The target was a cyclase from Streptomyces.

Target sequence: MYVLRVEHSVPEYEAWKRAFDGDPLGRGAVGVRAYRVMRPVGDPGRVLIDLDFDDREPAERMLIRLRELWSRLPAATPPPDGELTEVMETGRY

Starting antibody Fv (chains numbered sequentially, heavy residues prefixed H:, light L:, target unprefixed): VH: QVQLVQSGAEVKKPGSSVKVSCKASGYTFTDYLMHWVRQAPGQGLEWMGEIDPEIGNTDYNQRFKGRVTITADESTSTAYMELSSLRSEDTAVYYCARTLLPLLRILAIWGQGTLVTVSS VL: DIVMTQTPLSLSVTPGQPASISCRSSQSLLFEGYFNLLHWYLQKPGQSPQLLIYEASKRFSGVPDRFSGSGSGTDFTLKISRVEAEDVGVYYCMQSFSRPATFGQGTKLEIK

A model of the two together, with the target as the first chain:
Amino acid sequence: MYVLRVEHSVPEYEAWKRAFDGDPLGRGAVGVRAYRVMRPVGDPGRVLIDLDFDDREPAERMLIRLRELWSRLPAATPPPDGELTEVMETGRY
Amino acid sequence: QVQLVQSGAEVKKPGSSVKVSCKASGYTFTDYLMHWVRQAPGQGLEWMGEIDPEIGNTDYNQRFKGRVTITADESTSTAYMELSSLRSEDTAVYYCARTLLPLLRILAIWGQGTLVTVSS
Amino acid sequence: DIVMTQTPLSLSVTPGQPASISCRSSQSLLFEGYFNLLHWYLQKPGQSPQLLIYEASKRFSGVPDRFSGSGSGTDFTLKISRVEAEDVGVYYCMQSFSRPATFGQGTKLEIK
Repeated sequence: MYVLRVEHSVPEYEAWKRAFDGDPLGRGAVGVRAYRVMRPVGDPGRVLIDLDFDDREPAERMLIRLRELWSRLPAATPPPDGELTEVMETGRY
Repeated sequence: QVQLVQSGAEVKKPGSSVKVSCKASGYTFTDYLMHWVRQAPGQGLEWMGEIDPEIGNTDYNQRFKGRVTITADESTSTAYMELSSLRSEDTAVYYCARTLLPLLRILAIWGQGTLVTVSS
Repeated sequence: DIVMTQTPLSLSVTPGQPASISCRSSQSLLFEGYFNLLHWYLQKPGQSPQLLIYEASKRFSGVPDRFSGSGSGTDFTLKISRVEAEDVGVYYCMQSFSRPATFGQGTKLEIK
């Protein structure tokens, strides 16, 4: 399983969440199986998003496409960023 | 150049199904999403759903949930839309459309349309 | 669903005169604080829709520069600086911000 981890600076969470829920990118169609939306406890102006994929190739494609999209944002806007990770172990207690 | 060529017009009875094809040429079929949009006679445009041809994942307008199936065949560069349990109000021109960019759903290239007539 | 409202629904224009079509969405179409996910199409008589303007203001390849788009958030305008006979047809705005994608009702442009 692969997780694309996205960090986003989000000064207005509810407006951002409305956009996210609208799903302009078509996450399911491009291979996202599940997601998690998280806010740093000490920093409510940021959002962390995990996008889960079954396969590596769709996740890599999405990261490349996202970086192309983010490159079109104005230079003064702090861009979102992402990192593709592989789940090596899941445990519980 | 980039082209989407759809199958010919069809006349169907209520309760049956129709499958419309959309053959793509002039670009790498798997690089772009394919969408389906319909237009009832004298009316506006209605989005039906989309597919990523590389992985086969779809998304549908909930209005059509359970009745529409969108598929793609990479080997023939052809997308398909099947609508089941046809009703007279499904009489429309059905279009396939390709996106301009991989992520943003800007419908840039359209097929010629396929008239599906549903009558008893 | 996001409702797209076009005004006017019908427009009759003398050749060479300007035309303006408004599109209003029931919620903001601004994505990433920058991308307005609002697009304009022309459907000429007997033809498929064709893309004119994407992301509110960007002309698609081959579209004459007499077509321009503006607006942000919820209010958008398509302008034709000098209407020509080939501009006859139905104009649609479309949002790609939210599922399902939705279109305005259409604006029929005729030459008088």

All structures and binding changes below were predicted computationally, not measured.

## Mutant 1

No effect on affinity was expected from I to V at position H:55. In CDR-H2, H:I55 rested against target V30. The smaller valine kept that contact and added G31 and P58, so either branched hydrophobic side chain appeared adequate. The starting design remained the reference, the best design so far.

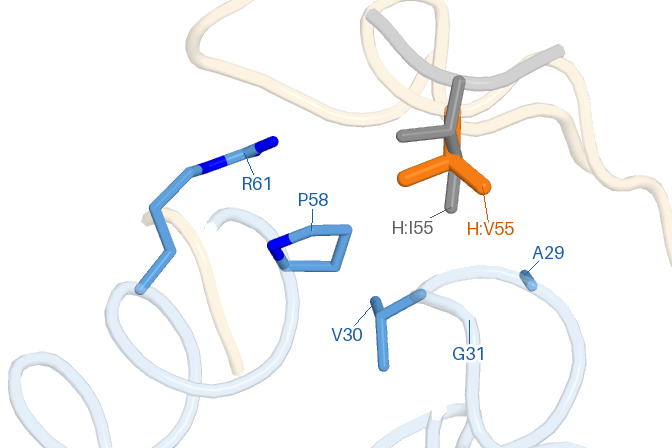
I to V at H:55 near target V30, G31 and P58, with the old side chain gray, the new one orange and target residues blue. The close-ups each come from a single predicted structure, whose polar contacts are dashed; the text follows the consensus of the predictions, so the two can differ.

## Mutant 2

For F to L at position L:97, the predicted direction of binding was upward. Both residues contacted target A19 from CDR-L3. Elsewhere, L:F31 gained a contact with target L69, while L:L37 loosened from P24. A smaller, more flexible hydrophobic residue may have fitted better against the helix bearing A19. This mutant became the reference.

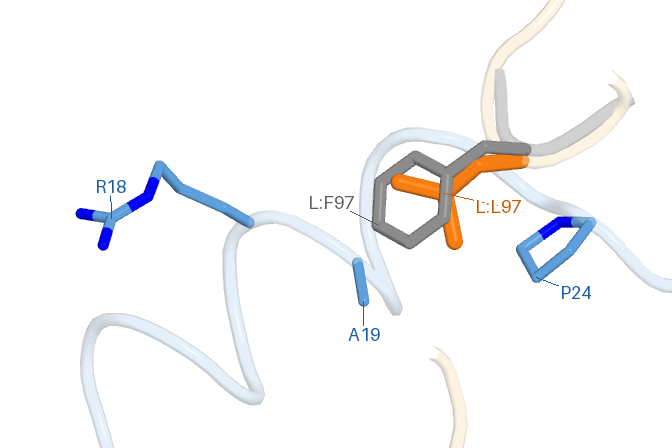
F to L at L:97 near target R18, A19 and P24.

## Mutant 3

After N to F at position H:57, the binder was predicted to hold the target about as tightly as the reference did. H:N57 hydrogen-bonded to the backbone of target G28 and lay against A29. Phenylalanine kept A29 and traded the bond for contacts with G31 and R33. Nearby, H:E54 lost its salt bridge to target R61 and approached the like-charged E57. Gains and losses may have cancelled, and the mutation was not kept.

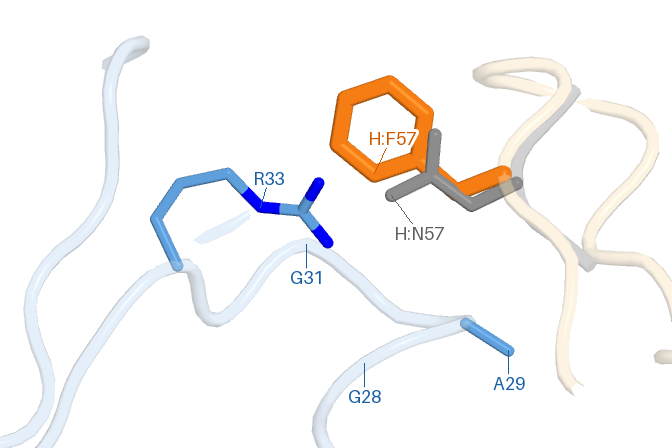
N to F at H:57 near target G28, A29, G31 and R33.

## Mutant 4

With R to N at position H:105, the modelled association seemed to hold. In CDR-H3, H:R105 lay against target P24 and hydrogen-bonded to its backbone, whereas asparagine only grazed it. L:F31 also lost its contact with target L69. Neither interaction therefore appeared essential, and the reference was unchanged.

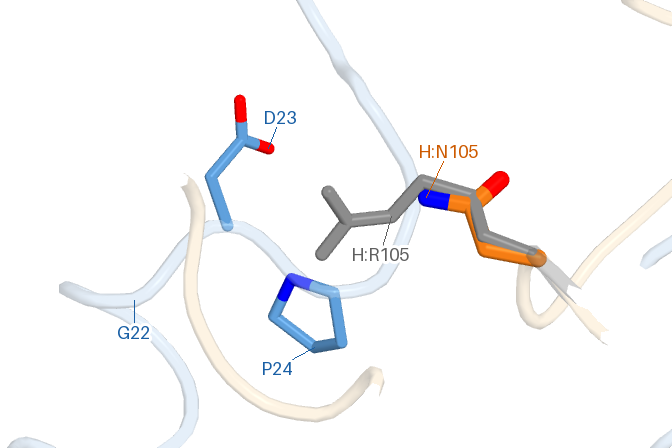
R to N at H:105 near target G22, D23 and P24.

## Mutant 5

In terms of predicted binding, F to H at position L:31 with S to K at position L:98 was a large step backward. L:F31 in CDR-L1 had covered the nonpolar target residues P24, L25 and L69, while L:S98 only brushed G22. The mutant could not be placed reliably on the target, so its contacts were unknown. A more polar ring plausibly suited that patch poorly, although the mutations were not separated. Both were discarded.

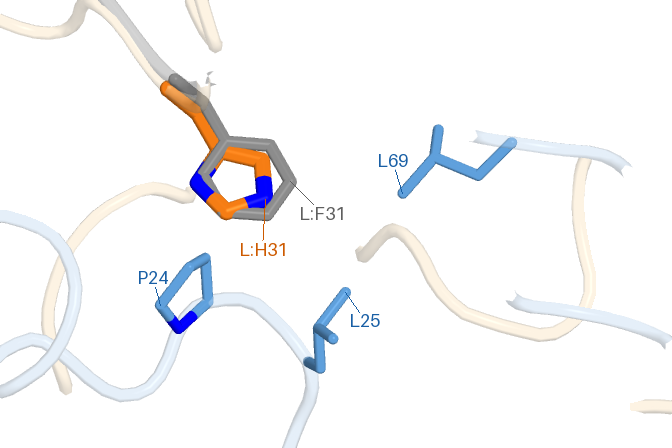
F to H at L:31 near target P24, L25 and L69.

## Mutant 6

For D to W at position H:52 with R to L at position L:99, the computed binding verdict was unfavorable. Two salt bridges disappeared, from H:D52 to target R61 and from L:R99 to target D23. Tryptophan instead met target V30 and R65, and leucine retained only a backbone hydrogen bond to G22. The new packing apparently did not compensate for the lost polar interactions, and neither mutation was kept.

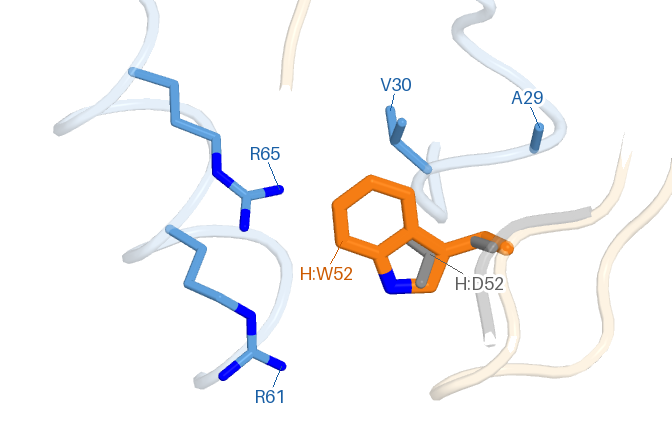
D to W at H:52 near target V30, R61 and R65.

## Mutant 7

The expected effect on affinity of I to Q at position H:55 with L to F at position H:104 was detrimental. Glutamine gave up target V30 and only skimmed D55 and P58. Phenylalanine preserved the contact of H:L104 with target L69 and added L25. Hydrogen bonds from H:D31 to target R65 and from H:N57 to G28 were lost. Either reduced hydrophobic contact or crowding by the larger ring could have been responsible. The pair was dropped.

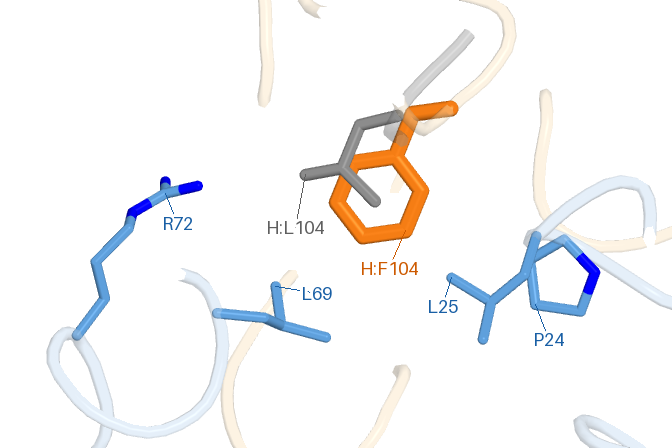
L to F at H:104 near target L25 and L69.

## Mutant 8

For D to L at position H:52 with F to V at position L:35, the predicted direction of binding was sharply downward. Leucine exchanged the salt bridge to target R61 for contact with V30. L:F35 had spanned target L69, R72 and L73, but valine, presumably too short, made no lasting contact. L:E32 also lost its hydrogen bond to target W70. The cost could not be apportioned between the mutations, and the reference stood.

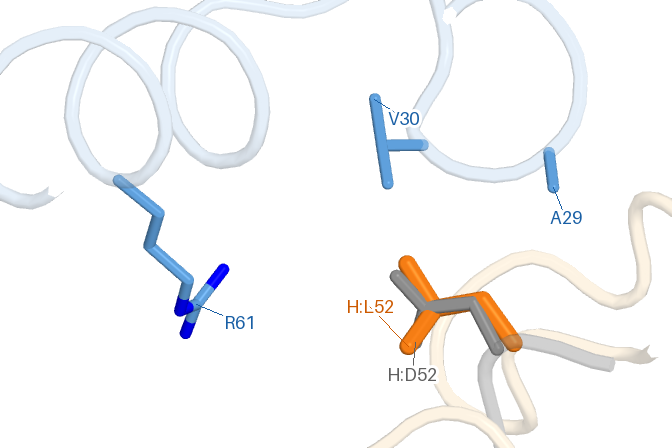
D to L at H:52 near target A29, V30 and R61.

## Mutant 9

After Y to A at position L:34 and L to F at position L:97, the binder was predicted to hold the target more loosely than the reference did. The ring of L:Y34 had rested on target L73 and P74, which alanine scarcely reached. Restoring L:F97 kept the contact with target A19 but undid mutant 2. That reversal alone might have explained the decline, leaving the tyrosine's contribution uncertain. Neither mutation was retained.

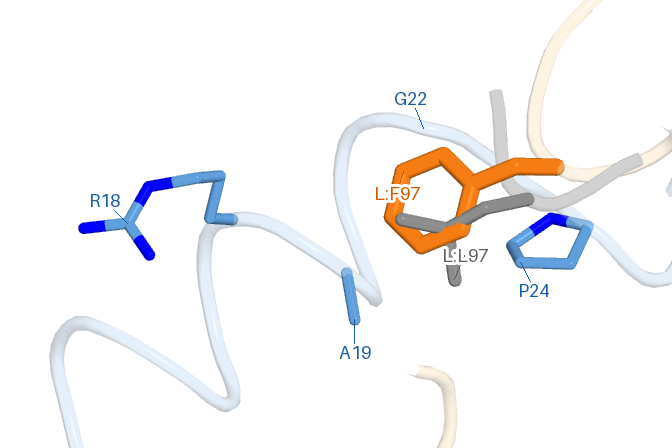
L to F at L:97 near target R18, A19 and P24.

## Mutant 10

With T to R at position H:99, the modelled association seemed to improve. H:T99 in CDR-H3 had no persistent contact with the target, whereas arginine hydrogen-bonded to the backbone of target L25. Its length probably let it carry a hydrogen-bond donor to a loop carbonyl beyond the reach of threonine. This mutant became the reference.

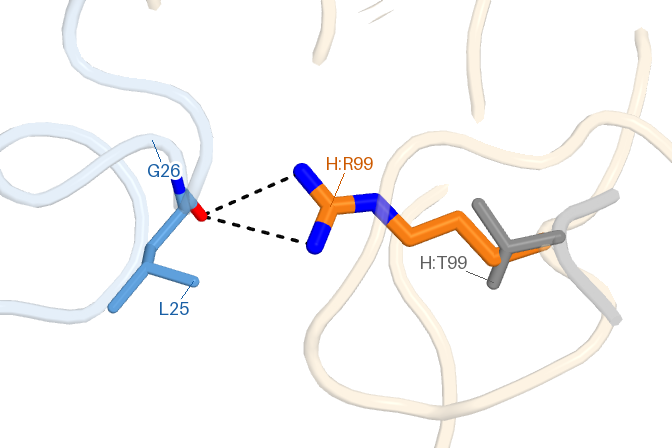
T to R at H:99 near target L25 and G26.

## Mutant 11

In terms of predicted binding, P to Q at position H:102 with S to M at position L:96 was a major setback. Glutamine kept the proline's contact with target R65 and added a hydrogen bond, while methionine, like serine, only grazed P24. L:L97 gained contact with target P24, and H:E54 lost its packing against R61. These changes did not explain so large a decline; lost proline rigidity or crowding by methionine were possibilities. Both mutations were rejected.

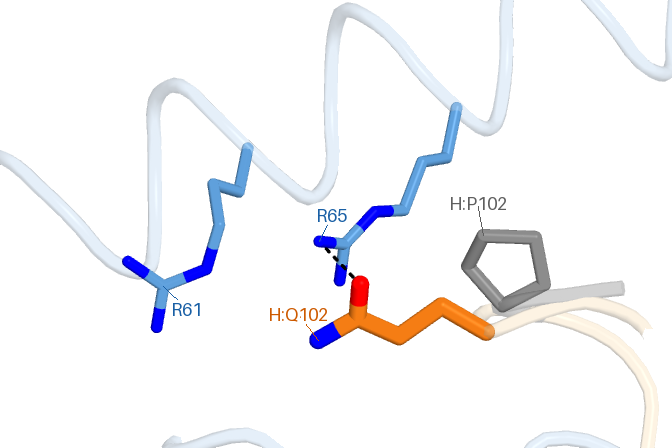
P to Q at H:102 near target R61 and R65.

## Mutant 12

For R to N at position H:105 with S to K at position L:98, the computed binding verdict was neutral. Asparagine lost the hydrogen bond that H:R105 now made to the backbone of target D23, and lysine sat closer against G22 than serine had. L:R99 exchanged its salt bridge to target D23 for packing against D23 and G26. Tolerance of this lysine pointed to the histidine as the likelier problem in mutant 5. The reference was unchanged.

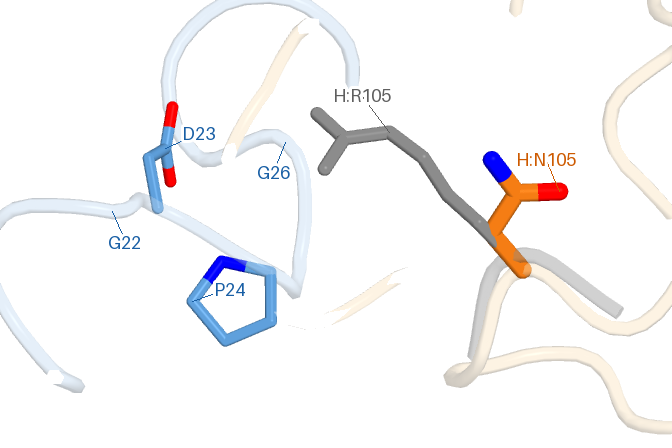
R to N at H:105 near target G22, D23, P24 and G26.

## Mutant 13

The expected effect on affinity of E to Q at position L:55 was detrimental. L:E55 in CDR-L2 formed a salt bridge with target R72, whereas glutamine, similar in size but neutral, made no stable contact. The bridge from H:E54 to target R61 and the contact of H:L104 with target L69 also disappeared. The negative charge thus appeared to matter, and glutamate was retained.

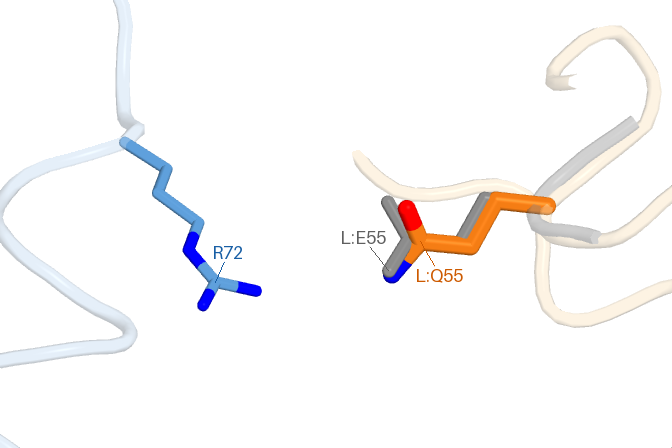
E to Q at L:55 near target R72.

## Mutant 14

For R to I at position H:105 with E to L at position L:32, the predicted direction of binding was upward. Isoleucine gave up the hydrogen bond to the backbone of target D23 and only brushed P24. L:E32 had hydrogen-bonded to target H8 and W70, while leucine settled against L69. L:R99 traded its salt bridge for hydrogen bonds to the backbone of target D23 and P24. Added hydrophobic cover of L69 was a plausible cause, but neither mutation was tested alone. Both entered the reference.

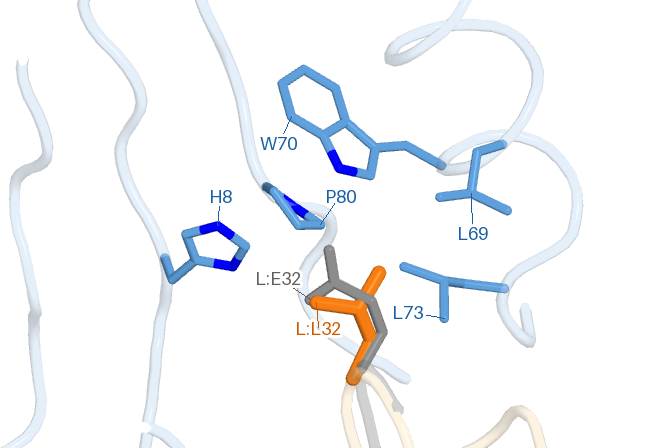
E to L at L:32 near target H8, L69 and W70.

## Mutant 15

After D to G at position H:31 and L to H at position L:37, the binder was predicted to hold the target far more loosely than the reference did. Glycine preserved the backbone hydrogen bond from CDR-H1 to target R65, and histidine, like leucine, hardly reached P24. L:L97 gained target P24 and L:F31 lost L69, but such shifts did not account for the drop. Glycine's flexibility or histidine's polarity may have disturbed the binding loops. Neither was kept.

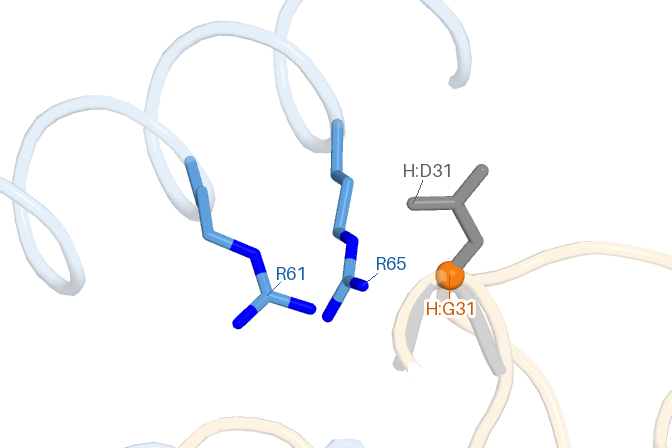
D to G at H:31 near target R61 and R65.

## Mutant 16

With I to Y at position H:55, the modelled association seemed to hold. Tyrosine left target V30 and lay along the helix bearing E57, P58 and R61. This may have offset the lost packing of H:E54 against target R61 and of L:F31 against L69, and the lost hydrogen bond from H:N57 to G28. The reference kept isoleucine.

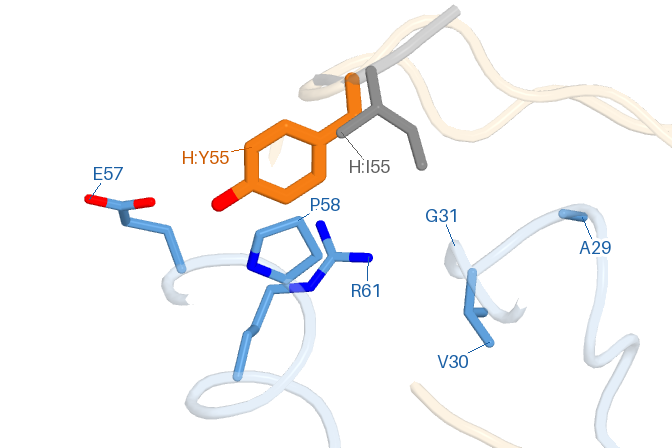
I to Y at H:55 near target V30, E57, P58 and R61.

## Mutant 17

In terms of predicted binding, R to V at position L:99 was a step backward. Arginine had hydrogen-bonded to the backbone of target D23 and P24 and lain against D23 and G26. Valine kept only the main-chain bond to target G22, and H:D52 lost its salt bridge to R61. As with leucine in mutant 6, a shorter side chain without donors seemed unable to engage this loop. The mutation was discarded.

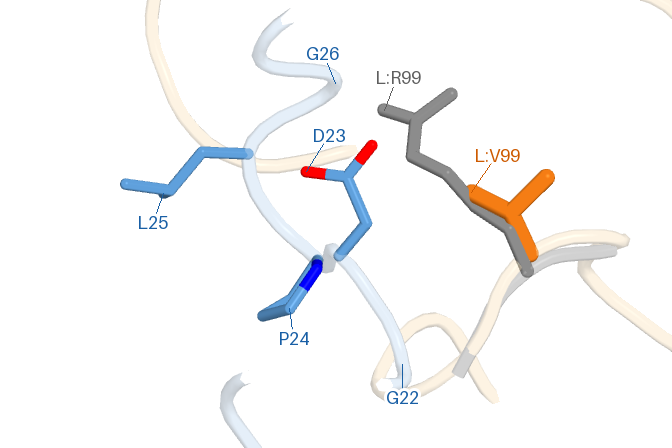
R to V at L:99 near target G22, D23, P24 and G26.

## Final design and target preferences

The best design was mutant 14, predicted to bind far better than the start. It carried T to R at position H:99, R to I at position H:105, E to L at position L:32 and F to L at position L:97.

Final sequence: VH: QVQLVQSGAEVKKPGSSVKVSCKASGYTFTDYLMHWVRQAPGQGLEWMGEIDPEIGNTDYNQRFKGRVTITADESTSTAYMELSSLRSEDTAVYYCARRLLPLLIILAIWGQGTLVTVSS VL: DIVMTQTPLSLSVTPGQPASISCRSSQSLLFLGYFNLLHWYLQKPGQSPQLLIYEASKRFSGVPDRFSGSGSGTDFTLKISRVEAEDVGVYYCMQSLSRPATFGQGTKLEIK

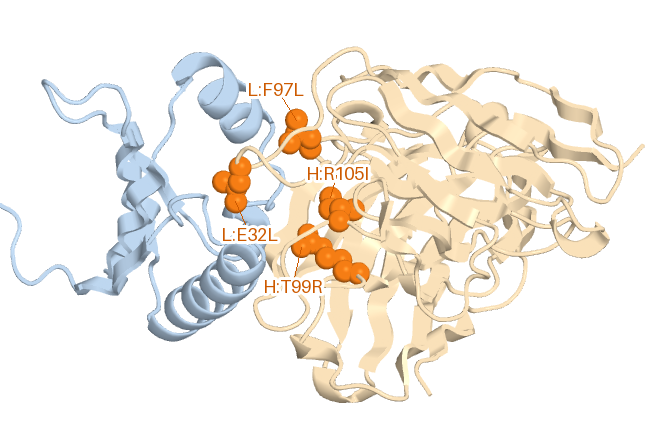
The final complex, with the target pale blue, the binder pale orange and side chains differing from the start as orange spheres.

The predictions favored hydrophobic cover of target P24, L25, L69, L73 and P74, supplied by aromatic rings at L:31, L:34 and L:35 and leucines at L:32, H:103 and H:104. Evidence for this patch came from contacts and paired mutations. Single mutations supported leucine over phenylalanine at L:97 beside target A19, and arginines at H:99 and L:99, long donors that reached the target backbone from D23 to L25.

Acidic residues were favored opposite the target's helical arginines, most clearly L:E55 facing R72 and, less directly, H:D52 facing R61. There was latitude at H:55, which accepted valine or tyrosine, and at H:57, H:105 and L:98.

The predictions argued against neutralizing those acids, replacing L:R99 with an aliphatic residue, or making the CDR-L1 aromatics smaller or more polar. They also favored leaving H:D31, H:P102, L:L37 and L:S96 alone, since paired mutations there were very costly even though their direct contacts survived.